User: The target is a DUF3168 domain-containing protein from uncultured Megasphaera sp.

Target sequence: MEPRSIPLNEIQRALYELLSHGLVGIPVYDRIPGGKEKMPYIWLGDFSGEPVTDTKGILLHRVRQVLDVWSDQPGKKEISRILGEIVYLTTYGRLPLQGYTQIGNTRIASYETMPEVYPNGTGAYHGRLVMEYMVTEEENR

Starting nanobody, numbered sequentially: QVQLQESGGGLVQAGGSLRLSCAVSGIPVRHFFLYWYRQAPGKQRELVAIIRPLGSTYYADSAKGRFTISRDNTKNTVYLQMDNLKPEDTAVYYCNALQGGVTYWGQGTQVTVSS

Computed backbone of the complex, before any changes:
Amino acid sequence: MEPRSIPLNEIQRALYELLSHGLVGIPVYDRIPGGKEKMPYIWLGDFSGEPVTDTKGILLHRVRQVLDVWSDQPGKKEISRILGEIVYLTTYGRLPLQGYTQIGNTRIASYETMPEVYPNGTGAYHGRLVMEYMVTEEENR
Amino acid sequence: QVQLQESGGGLVQAGGSLRLSCAVSGIPVRHFFLYWYRQAPGKQRELVAIIRPLGSTYYADSAKGRFTISRDNTKNTVYLQMDNLKPEDTAVYYCNALQGGVTYWGQGTQVTVSS
């Protein structure tokens, strides 16, 4: 069975709406940041997908979505809180997708924080969260 | 089924206090993003406060310093403590919850602040 569509835009649309609603006060960008963004913020970063077949021969899409989070606070408290709230928001329940159904729960593949120190001695924290979605195509209607 | 029921509204004099409650049934509140909104007659509905699963909060500028959102996980209830009330706080207050991409609304409770 061959895929008839690619779920990437629909997953990103649904995730953008979820994050924007759940994390009011923290801007979410689905475009490459231009460098003027006020911290903290969330960027819907790299995403990719591949068709796979489950043990029953059903076609699924395995989608990997990276979130990049930035905080200019001097410690890790804010970045860690934002990552944790994203995990709560995305792993309890399933995305409401048009034309697709999420199979199983969102999997958190990895999470990390990294400090960034600028030439003027100030700094920021960069958080990176990698999420995995398994979705199946719904019948054409 | 998830249901939200607000209570605790009423008439209060300016400078007074009220505590709104939102009883949640169906799913434990510890997993919800929980919101209070309000809508005055002829105005758009506006966000007042948020409490998130890890306990962080957000307040609109109009509420900062006067209102406090909290929850009681054992009673499955979210609260809005409103102090130093002003006539411009007069509105219907709505409890709202977000879980897993789904939002739920209560029916609202009226708060009226007289001068």
């Amino acid at each position: 069975m061959e895929p008839r569509s690619i779920p990437l835009n629909e997953i990103q649309r649904a995730l953008y709406e979820l994050l924007s609603h759940g994390l009011v006060g923290i801007p979410v960008y689905d475009r490459i940041p231009g460098g003027k963004e006020k911290m903290p913020y969330i960027w819907l970063g790299d995403f990719s997908g591949e068709p796979v077949t489950d043990t029953k021969g059903i076609l699924l899409h395995r989608v990997r979505q990276v979130l990049d989070v930035w905080s200019d606070q001097p410690g890790k408290k804010e970045i860690s809180r934002i990552l944790g709230e994203i995990v709560y928001l995305t792993t309890y329940g399933r995305l409401p997708l048009q034309g697709y159904t999420q199979i199983g729960n969102t999997r958190i593949a990895s999470y990390e924080t990294m400090p960034e120190v600028y030439p003027n001695g100030t700094g920021a924290y960069h958080g990176r969260l990698v999420m995995e979605y398994m979705v199946t195509e719904e019948e054409n209607r | 089924q998830v249901q939200l029921q607000e209570s605790g509204g009423g008439l209060v004099q300016a400078g007074g206090s009220l505590r709104l409650s939102c009883a949640v049934s169906g799913i434990p509140v510890r997993h919800f993003f929980l919101y209070w909104y309000r809508q005055a007659p002829g105005k758009q509905r506006e966000l007042v406060a948020i409490i998130r699963p890890l306990g962080s909060t957000y307040y609109a500028d109009s509420a900062k310093g006067r209102f406090t959102i909290s929850r009681d996980n054992t009673k499955n209830t979210v609260y809005l403590q409103m102090d130093n009330l002003k006539p411009e706080d007069t509105a219907v207050y709505y409890c709202n919850a977000l879980q897993g991409g789904v939002t739920y609304w209560g029916q609202g409770t009226q708060v009226t602040v007289s001068s």

Expert: All structures and binding effects here are model predictions, and experiments might show otherwise.

User: What does p.Tyr35Ile/p.Leu54Ile/p.Gly55Ser/p.Gly100Arg do to the nanobody?

Expert: It is predicted to diminish binding sharply. Originally, Tyr35 hydrogen-bonds to target His21, Leu54 and Gly55 lie by target Glu85, and Gly100 pairs backbones with target Tyr92. The variant has no reliable pose, so no single replacement can be blamed.

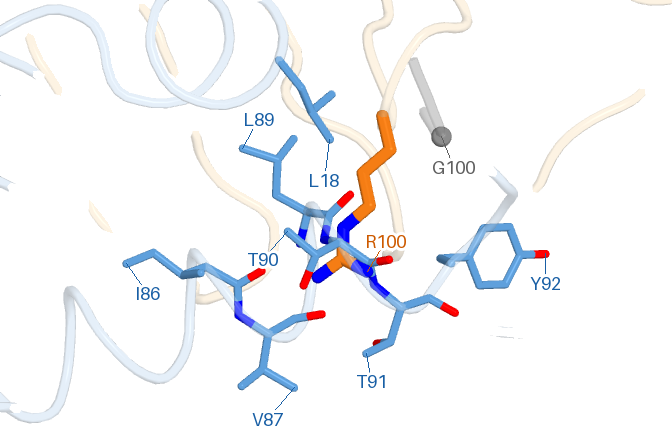
p.Gly100Arg overlaid on the earlier pose near target Leu89 and Tyr92, with the old side chain gray, the new orange and target residues blue. Each close-up shows one of several predicted models, with close polar atoms joined by dashes; only those that persist from model to model count as bonds in the text.

User: And p.Thr103Asp?

Expert: This is predicted to diminish binding. Thr103, in CDR3, only grazes target His21, and aspartate's placement is uncertain, so contacts don't explain the loss.

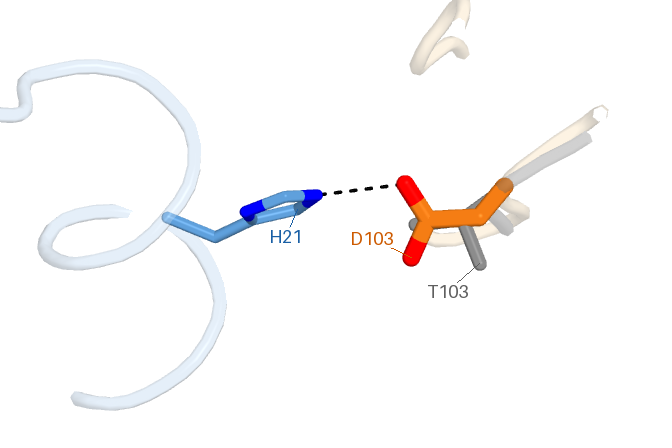
p.Thr103Asp beside target His21.

User: What about p.Phe33Leu in CDR1?

Expert: Predicted binding diminishes greatly. Phe33 lies against target Gly22, Glu85, Tyr88 and Leu89. Leucine yields no dependable pose, perhaps because it cannot cover that patch as a broad ring does.

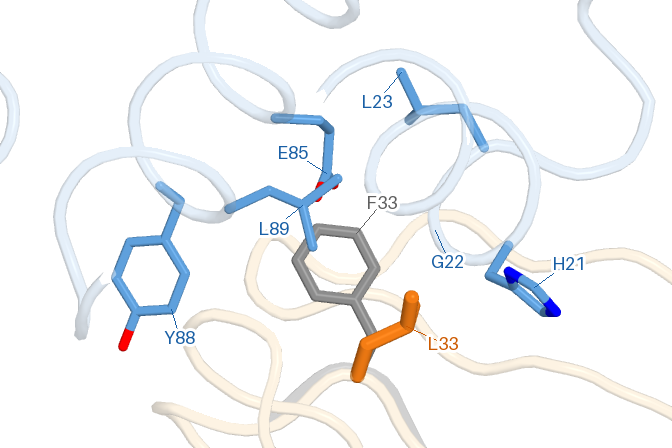
p.Phe33Leu with target Gly22, Glu85, Tyr88 and Leu89.

User: How does p.Leu98Pro/p.Thr103Pro fare?

Expert: The pair is predicted to diminish binding severely. Leu98 rests on target Leu18, His21 and Leu89, and Thr103 brushes that histidine. Prolines restrict the backbone and may distort CDR3, though the new arrangement is unclear.

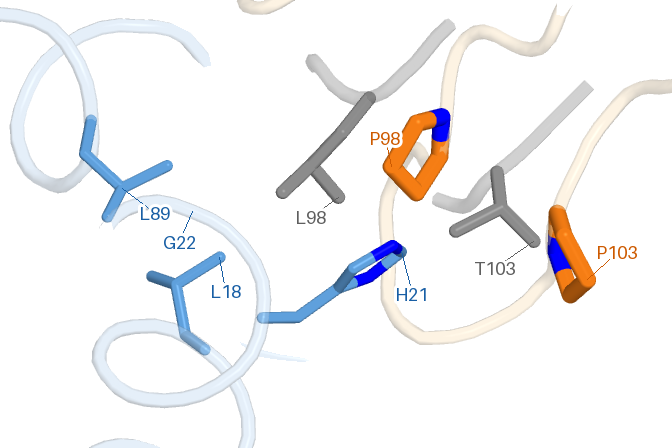
p.Leu98Pro/p.Thr103Pro overlaid on the earlier pose near target Leu18, His21 and Leu89.

User: What happens with p.Pro53Ala/p.Leu54Trp/p.Ser56Tyr/p.Leu98Ile?

Expert: Binding is predicted to diminish. Pro53 and Leu54 touch target Tyr88, Ser56 hydrogen-bonds to target Arg81, and Leu98 meets target Leu89. The new aromatics might crowd CDR2, but without a trustworthy pose that is conjecture.

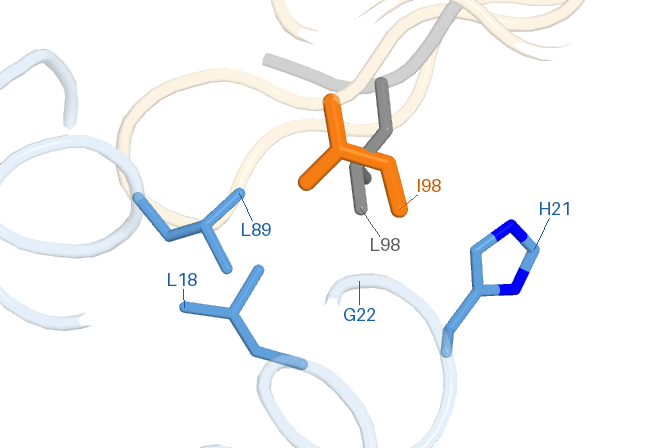
p.Leu98Ile with target Leu18, His21 and Leu89.

User: And p.Tyr35Met?

Expert: It is predicted to boost binding, making this the best design so far. Methionine gives up tyrosine's hydrogen bond to the backbone of target His21 but still touches that residue. Binder Tyr37 now hydrogen-bonds to His21, and binder Gly100 pairs backbones with target Leu89. The slimmer, flexible side chain may let the nanobody settle differently.

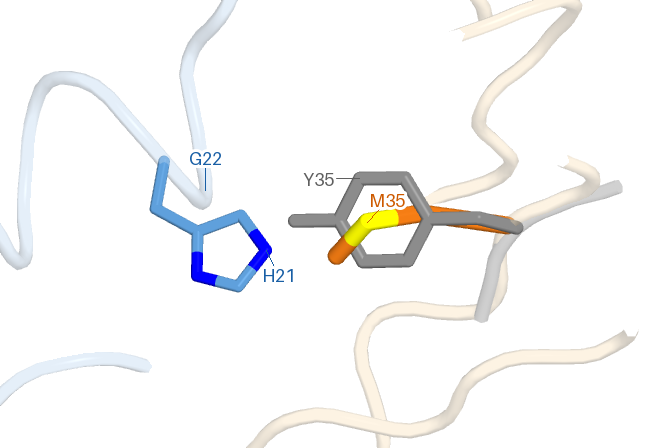
p.Tyr35Met beside target His21 and Gly22.

User: With Met35 carried forward, what does p.Tyr58Val/p.Leu98Thr do?

Expert: It is predicted to diminish binding heavily. Tyr58 covers target Val24 and Gly25, and Leu98 contacts target Leu18, His21 and Leu89. Both replacements offer less nonpolar surface, a possible cause, but no convincing pose emerges.

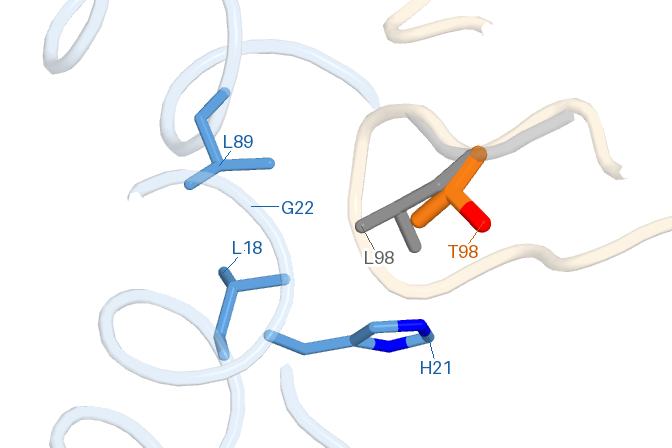
p.Leu98Thr overlaid on the earlier pose near target Leu18, His21 and Leu89.

User: How about p.His31Met/p.Arg52Lys/p.Gly100Gln/p.Gly101Leu?

Expert: Predicted binding diminishes steeply. His31 and Gly101 barely reach the target, whereas Arg52 hydrogen-bonds to the backbone of target Gly22 and Val24, and Gly100 to that of target Leu89. Lysine may not reproduce arginine's bonds, and losing glycines could strain CDR3, but the variant cannot be placed reliably.

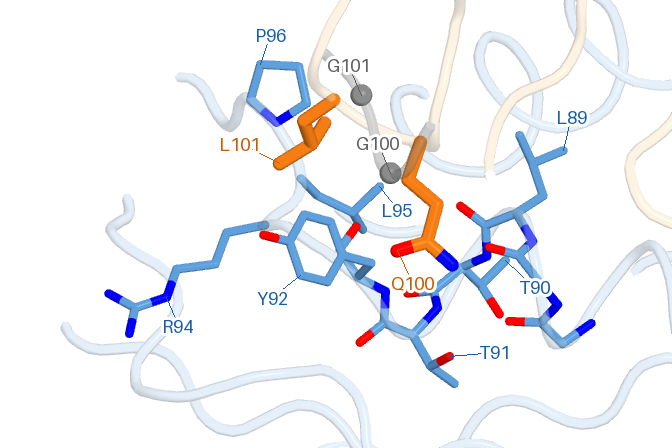
p.Gly100Gln/p.Gly101Leu overlaid on the earlier pose near target Leu89, Tyr92 and Arg94.

User: What comes of p.Phe32Leu/p.Gly101Thr?

Expert: Together they are predicted to boost binding greatly, giving the best design so far. Neither residue at 32 holds a steady target contact. Where Gly101 only skimmed target Leu18, threonine nestles against target Leu18, Arg94 and Leu95 and hydrogen-bonds to the backbone of target Tyr92 and Arg94. Binder Val102 also reaches Tyr92, while Met35 loses target His21, and Leu98 and Gly100 lose target Leu89. Threonine's methyl and hydroxyl plausibly suit this partly nonpolar site, though Leu32 may contribute indirectly.

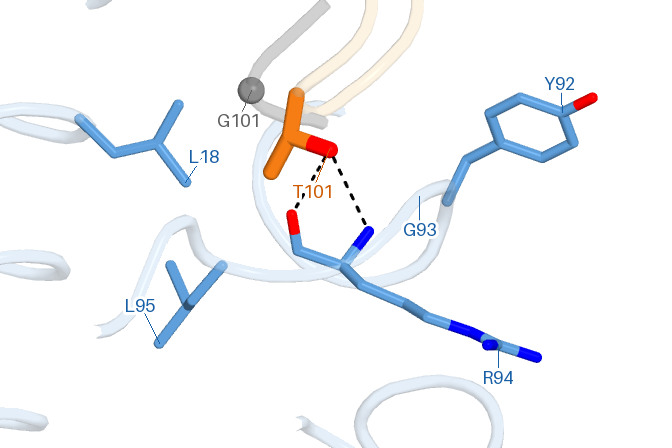
p.Gly101Thr with target Leu18, Tyr92, Arg94 and Leu95.

User: Building on that, what about p.Arg52Thr/p.Thr101Asp?

Expert: This is predicted to diminish binding drastically, and the pose becomes uncertain. Threonine at 52 is probably too short for arginine's bonds to target Gly22 and Val24, while aspartate at 101 would put charge beside target Leu18 and Leu95. Either could be responsible.

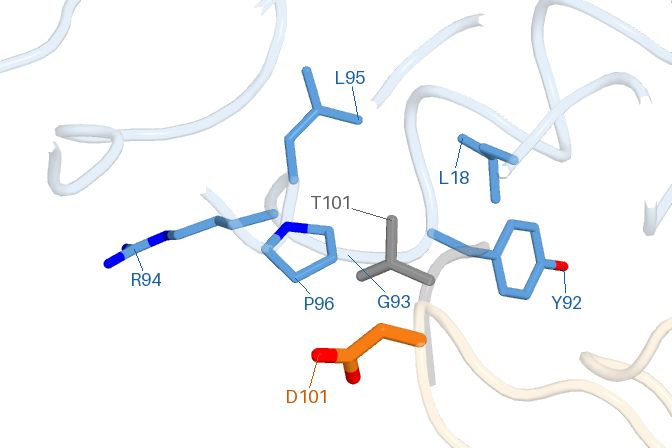
p.Thr101Asp with target Leu18, Arg94 and Leu95.

User: And p.Leu32Tyr/p.Pro53Val/p.Thr101Tyr/p.Val102Arg?

Expert: The set is predicted to diminish binding. Position 32 still lacks steady contact, and Val53 keeps target Tyr88 while adding a backbone bond to target Glu85. Tyr101 trades threonine's hydrogen bonds for one to the backbone of target Ala14. Arg102 loses target Tyr92, binder His31 and Phe33 lose Tyr88, and binder Tyr37 loses its bond to target His21. These losses may outweigh the new contacts.

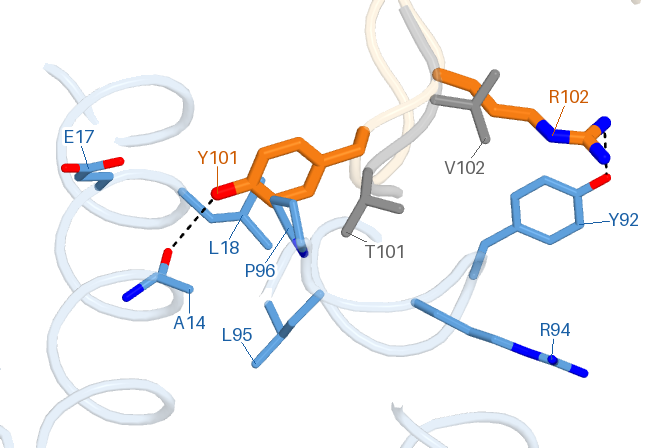
p.Thr101Tyr/p.Val102Arg with target Ala14, Leu18, Tyr92 and Pro96.

User: What does p.Ser56Thr do?

Expert: Predicted binding is essentially unchanged. Ser56 now hydrogen-bonds to target Glu85. Threonine keeps the hydroxyl and that bond, and its added contact with target Arg81 brings no evident gain. Serine stays.

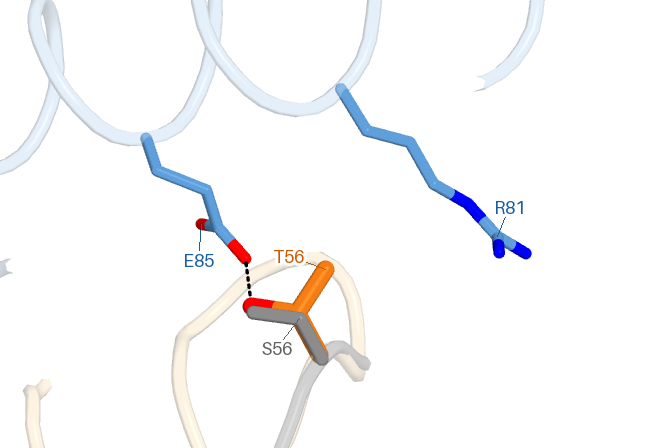
p.Ser56Thr beside target Arg81 and Glu85.

User: What of p.Phe33Ser/p.Arg52Ser/p.Leu54Val/p.Tyr58Val?

Expert: It is predicted to diminish binding by a wide margin, leaving no credible pose. All these side chains shrink, probably stripping cover from target Gly22 to Gly25 and the helix bearing target Glu85 and Tyr88.

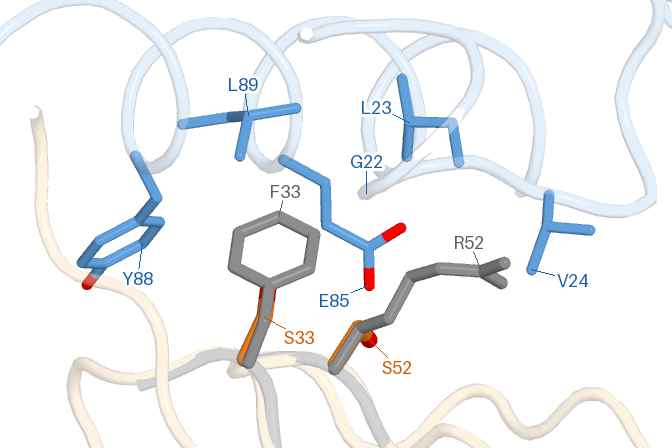
p.Phe33Ser/p.Arg52Ser overlaid on the earlier pose near target Gly22, Val24, Glu85 and Tyr88.

User: And p.Ser56Glu/p.Tyr58Lys?

Expert: Binding is predicted to diminish strongly. Glutamate could repel target Glu85, serine's hydrogen-bond partner, and lysine puts charge where Tyr58 covers target Val24 and Gly25. With the pose unresolved, both explanations are tentative.

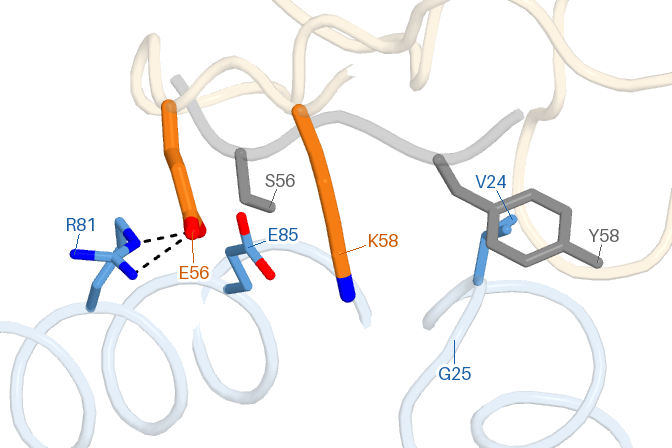
p.Ser56Glu/p.Tyr58Lys with target Val24, Gly25, Arg81 and Glu85.

User: What about p.Arg52Ser alone?

Expert: By itself, it is predicted to diminish binding sharply. Arg52 bonds to the backbone of target Gly22 and Val24 and leans on target Leu23 and Glu85. Serine gives no secure pose, suggesting that arginine's reach and hydrogen-bonding tip anchor CDR2.

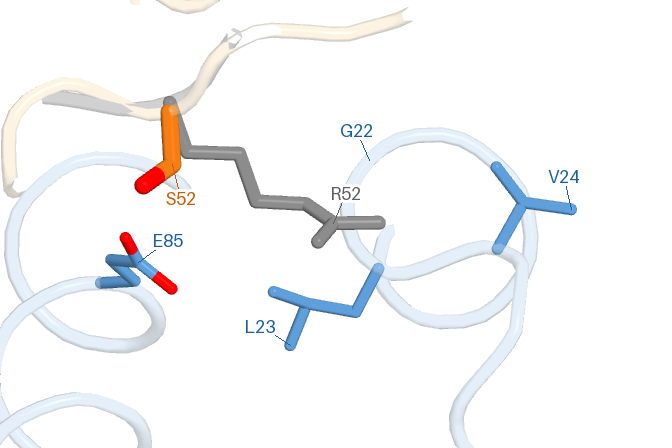
p.Arg52Ser overlaid on the earlier pose near target Gly22, Val24 and Glu85.

User: How does p.His31Pro/p.Tyr58Asn/p.Leu98Phe/p.Thr101Tyr fare?

Expert: Predicted binding stays about level, so nothing is adopted. Pro31 keeps target Tyr88, while Asn58 only brushes target Val24 and Gly25. Phe98 extends leucine's contact with target His21 to Gly22 and Leu89. Tyr101 again swaps threonine's bonds for one to target Ala14, still touching target Leu18 and Leu95. Gains and losses may cancel.

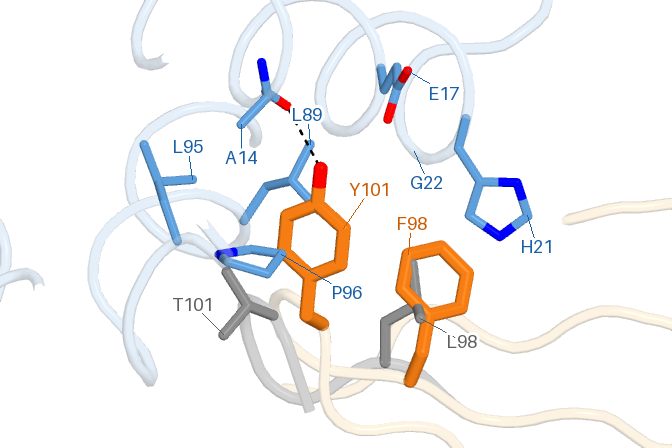
p.Thr101Tyr/p.Leu98Phe with target Ala14, His21, Leu89 and Leu95.

User: And p.His31Ile/p.Ser56Thr/p.Thr57Ile/p.Leu98Met?

Expert: The combination is predicted to boost binding and becomes the best design so far. Ile31 and Met98 preserve contacts with target Tyr88 and His21, respectively, and position 57 still has no steady partner. Thr56 retains serine's bond to target Glu85, adds another through its backbone, and packs against target Arg81 and Glu85. Since p.Ser56Thr alone was neutral, the gain probably involves the other replacements.

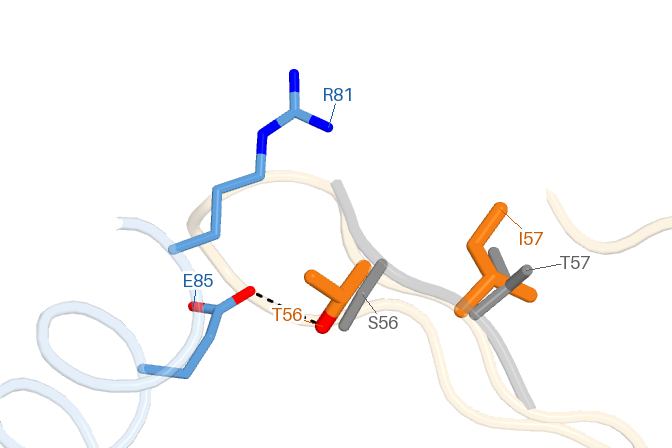
p.Ser56Thr/p.Thr57Ile near target Arg81 and Glu85.

User: From there, what does p.Phe33Leu/p.Leu54Phe/p.Gly55Leu/p.Tyr58Leu do?

Expert: It is predicted to diminish binding greatly, with no well-defined pose. Leucines replace the rings lying on target Tyr88 and Val24, and added bulk at 54 and 55 may crowd target Glu85. The earlier result for p.Phe33Leu alone suggests it could suffice.

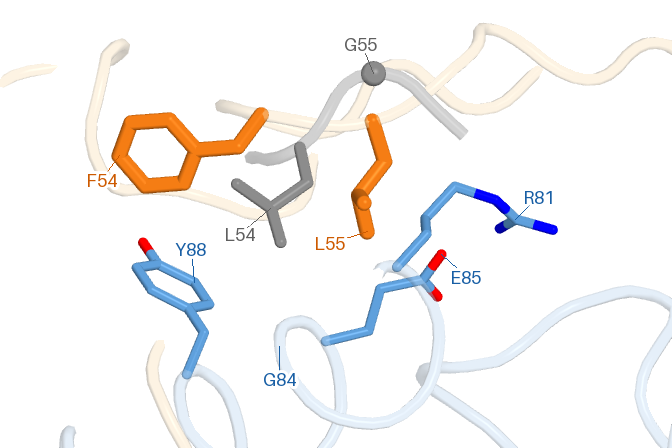
p.Leu54Phe/p.Gly55Leu with target Arg81, Gly84, Glu85 and Tyr88.

User: Which design is best overall, and what does this target want?

Expert: The best carries p.His31Ile/p.Phe32Leu/p.Tyr35Met/p.Ser56Thr/p.Thr57Ile/p.Leu98Met/p.Gly101Thr. It is predicted to bind far better than the start, with a confidently modelled interface.

Its sequence: QVQLQESGGGLVQAGGSLRLSCAVSGIPVRILFLMWYRQAPGKQRELVAIIRPLGTIYYADSAKGRFTISRDNTKNTVYLQMDNLKPEDTAVYYCNAMQGTVTYWGQGTQVTVSS

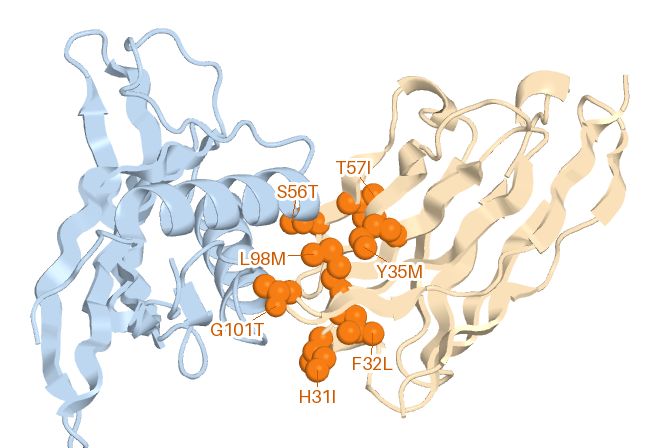
The final complex, with the target pale blue, the binder pale orange and side chains differing from the start as orange spheres.

The predictions most clearly favor keeping binder Phe33, whose ring spans target Gly22, Glu85, Tyr88 and Leu89, and binder Arg52, which bonds to the backbone of target Gly22 and Val24. Methionine is preferred to tyrosine at binder position 35.

Combined trials give weaker evidence for Thr101 against target Leu18 and the Tyr92 to Leu95 loop, Val102 on Tyr92, and Leu54 along the Glu85 helix. They also favor a small hydroxyl-bearing residue at 56 for target Glu85, and a sizeable nonpolar one at 98 for target His21. Binder Tyr58 covers target Val24, although asparagine is tolerated in one combination.

The predictions argue against shrinking binder residue 33 or 52 and against aspartate at 103. More tentatively, they disfavor acidic residues at 56 or 101, prolines in CDR3 and extra bulk at 54 to 56.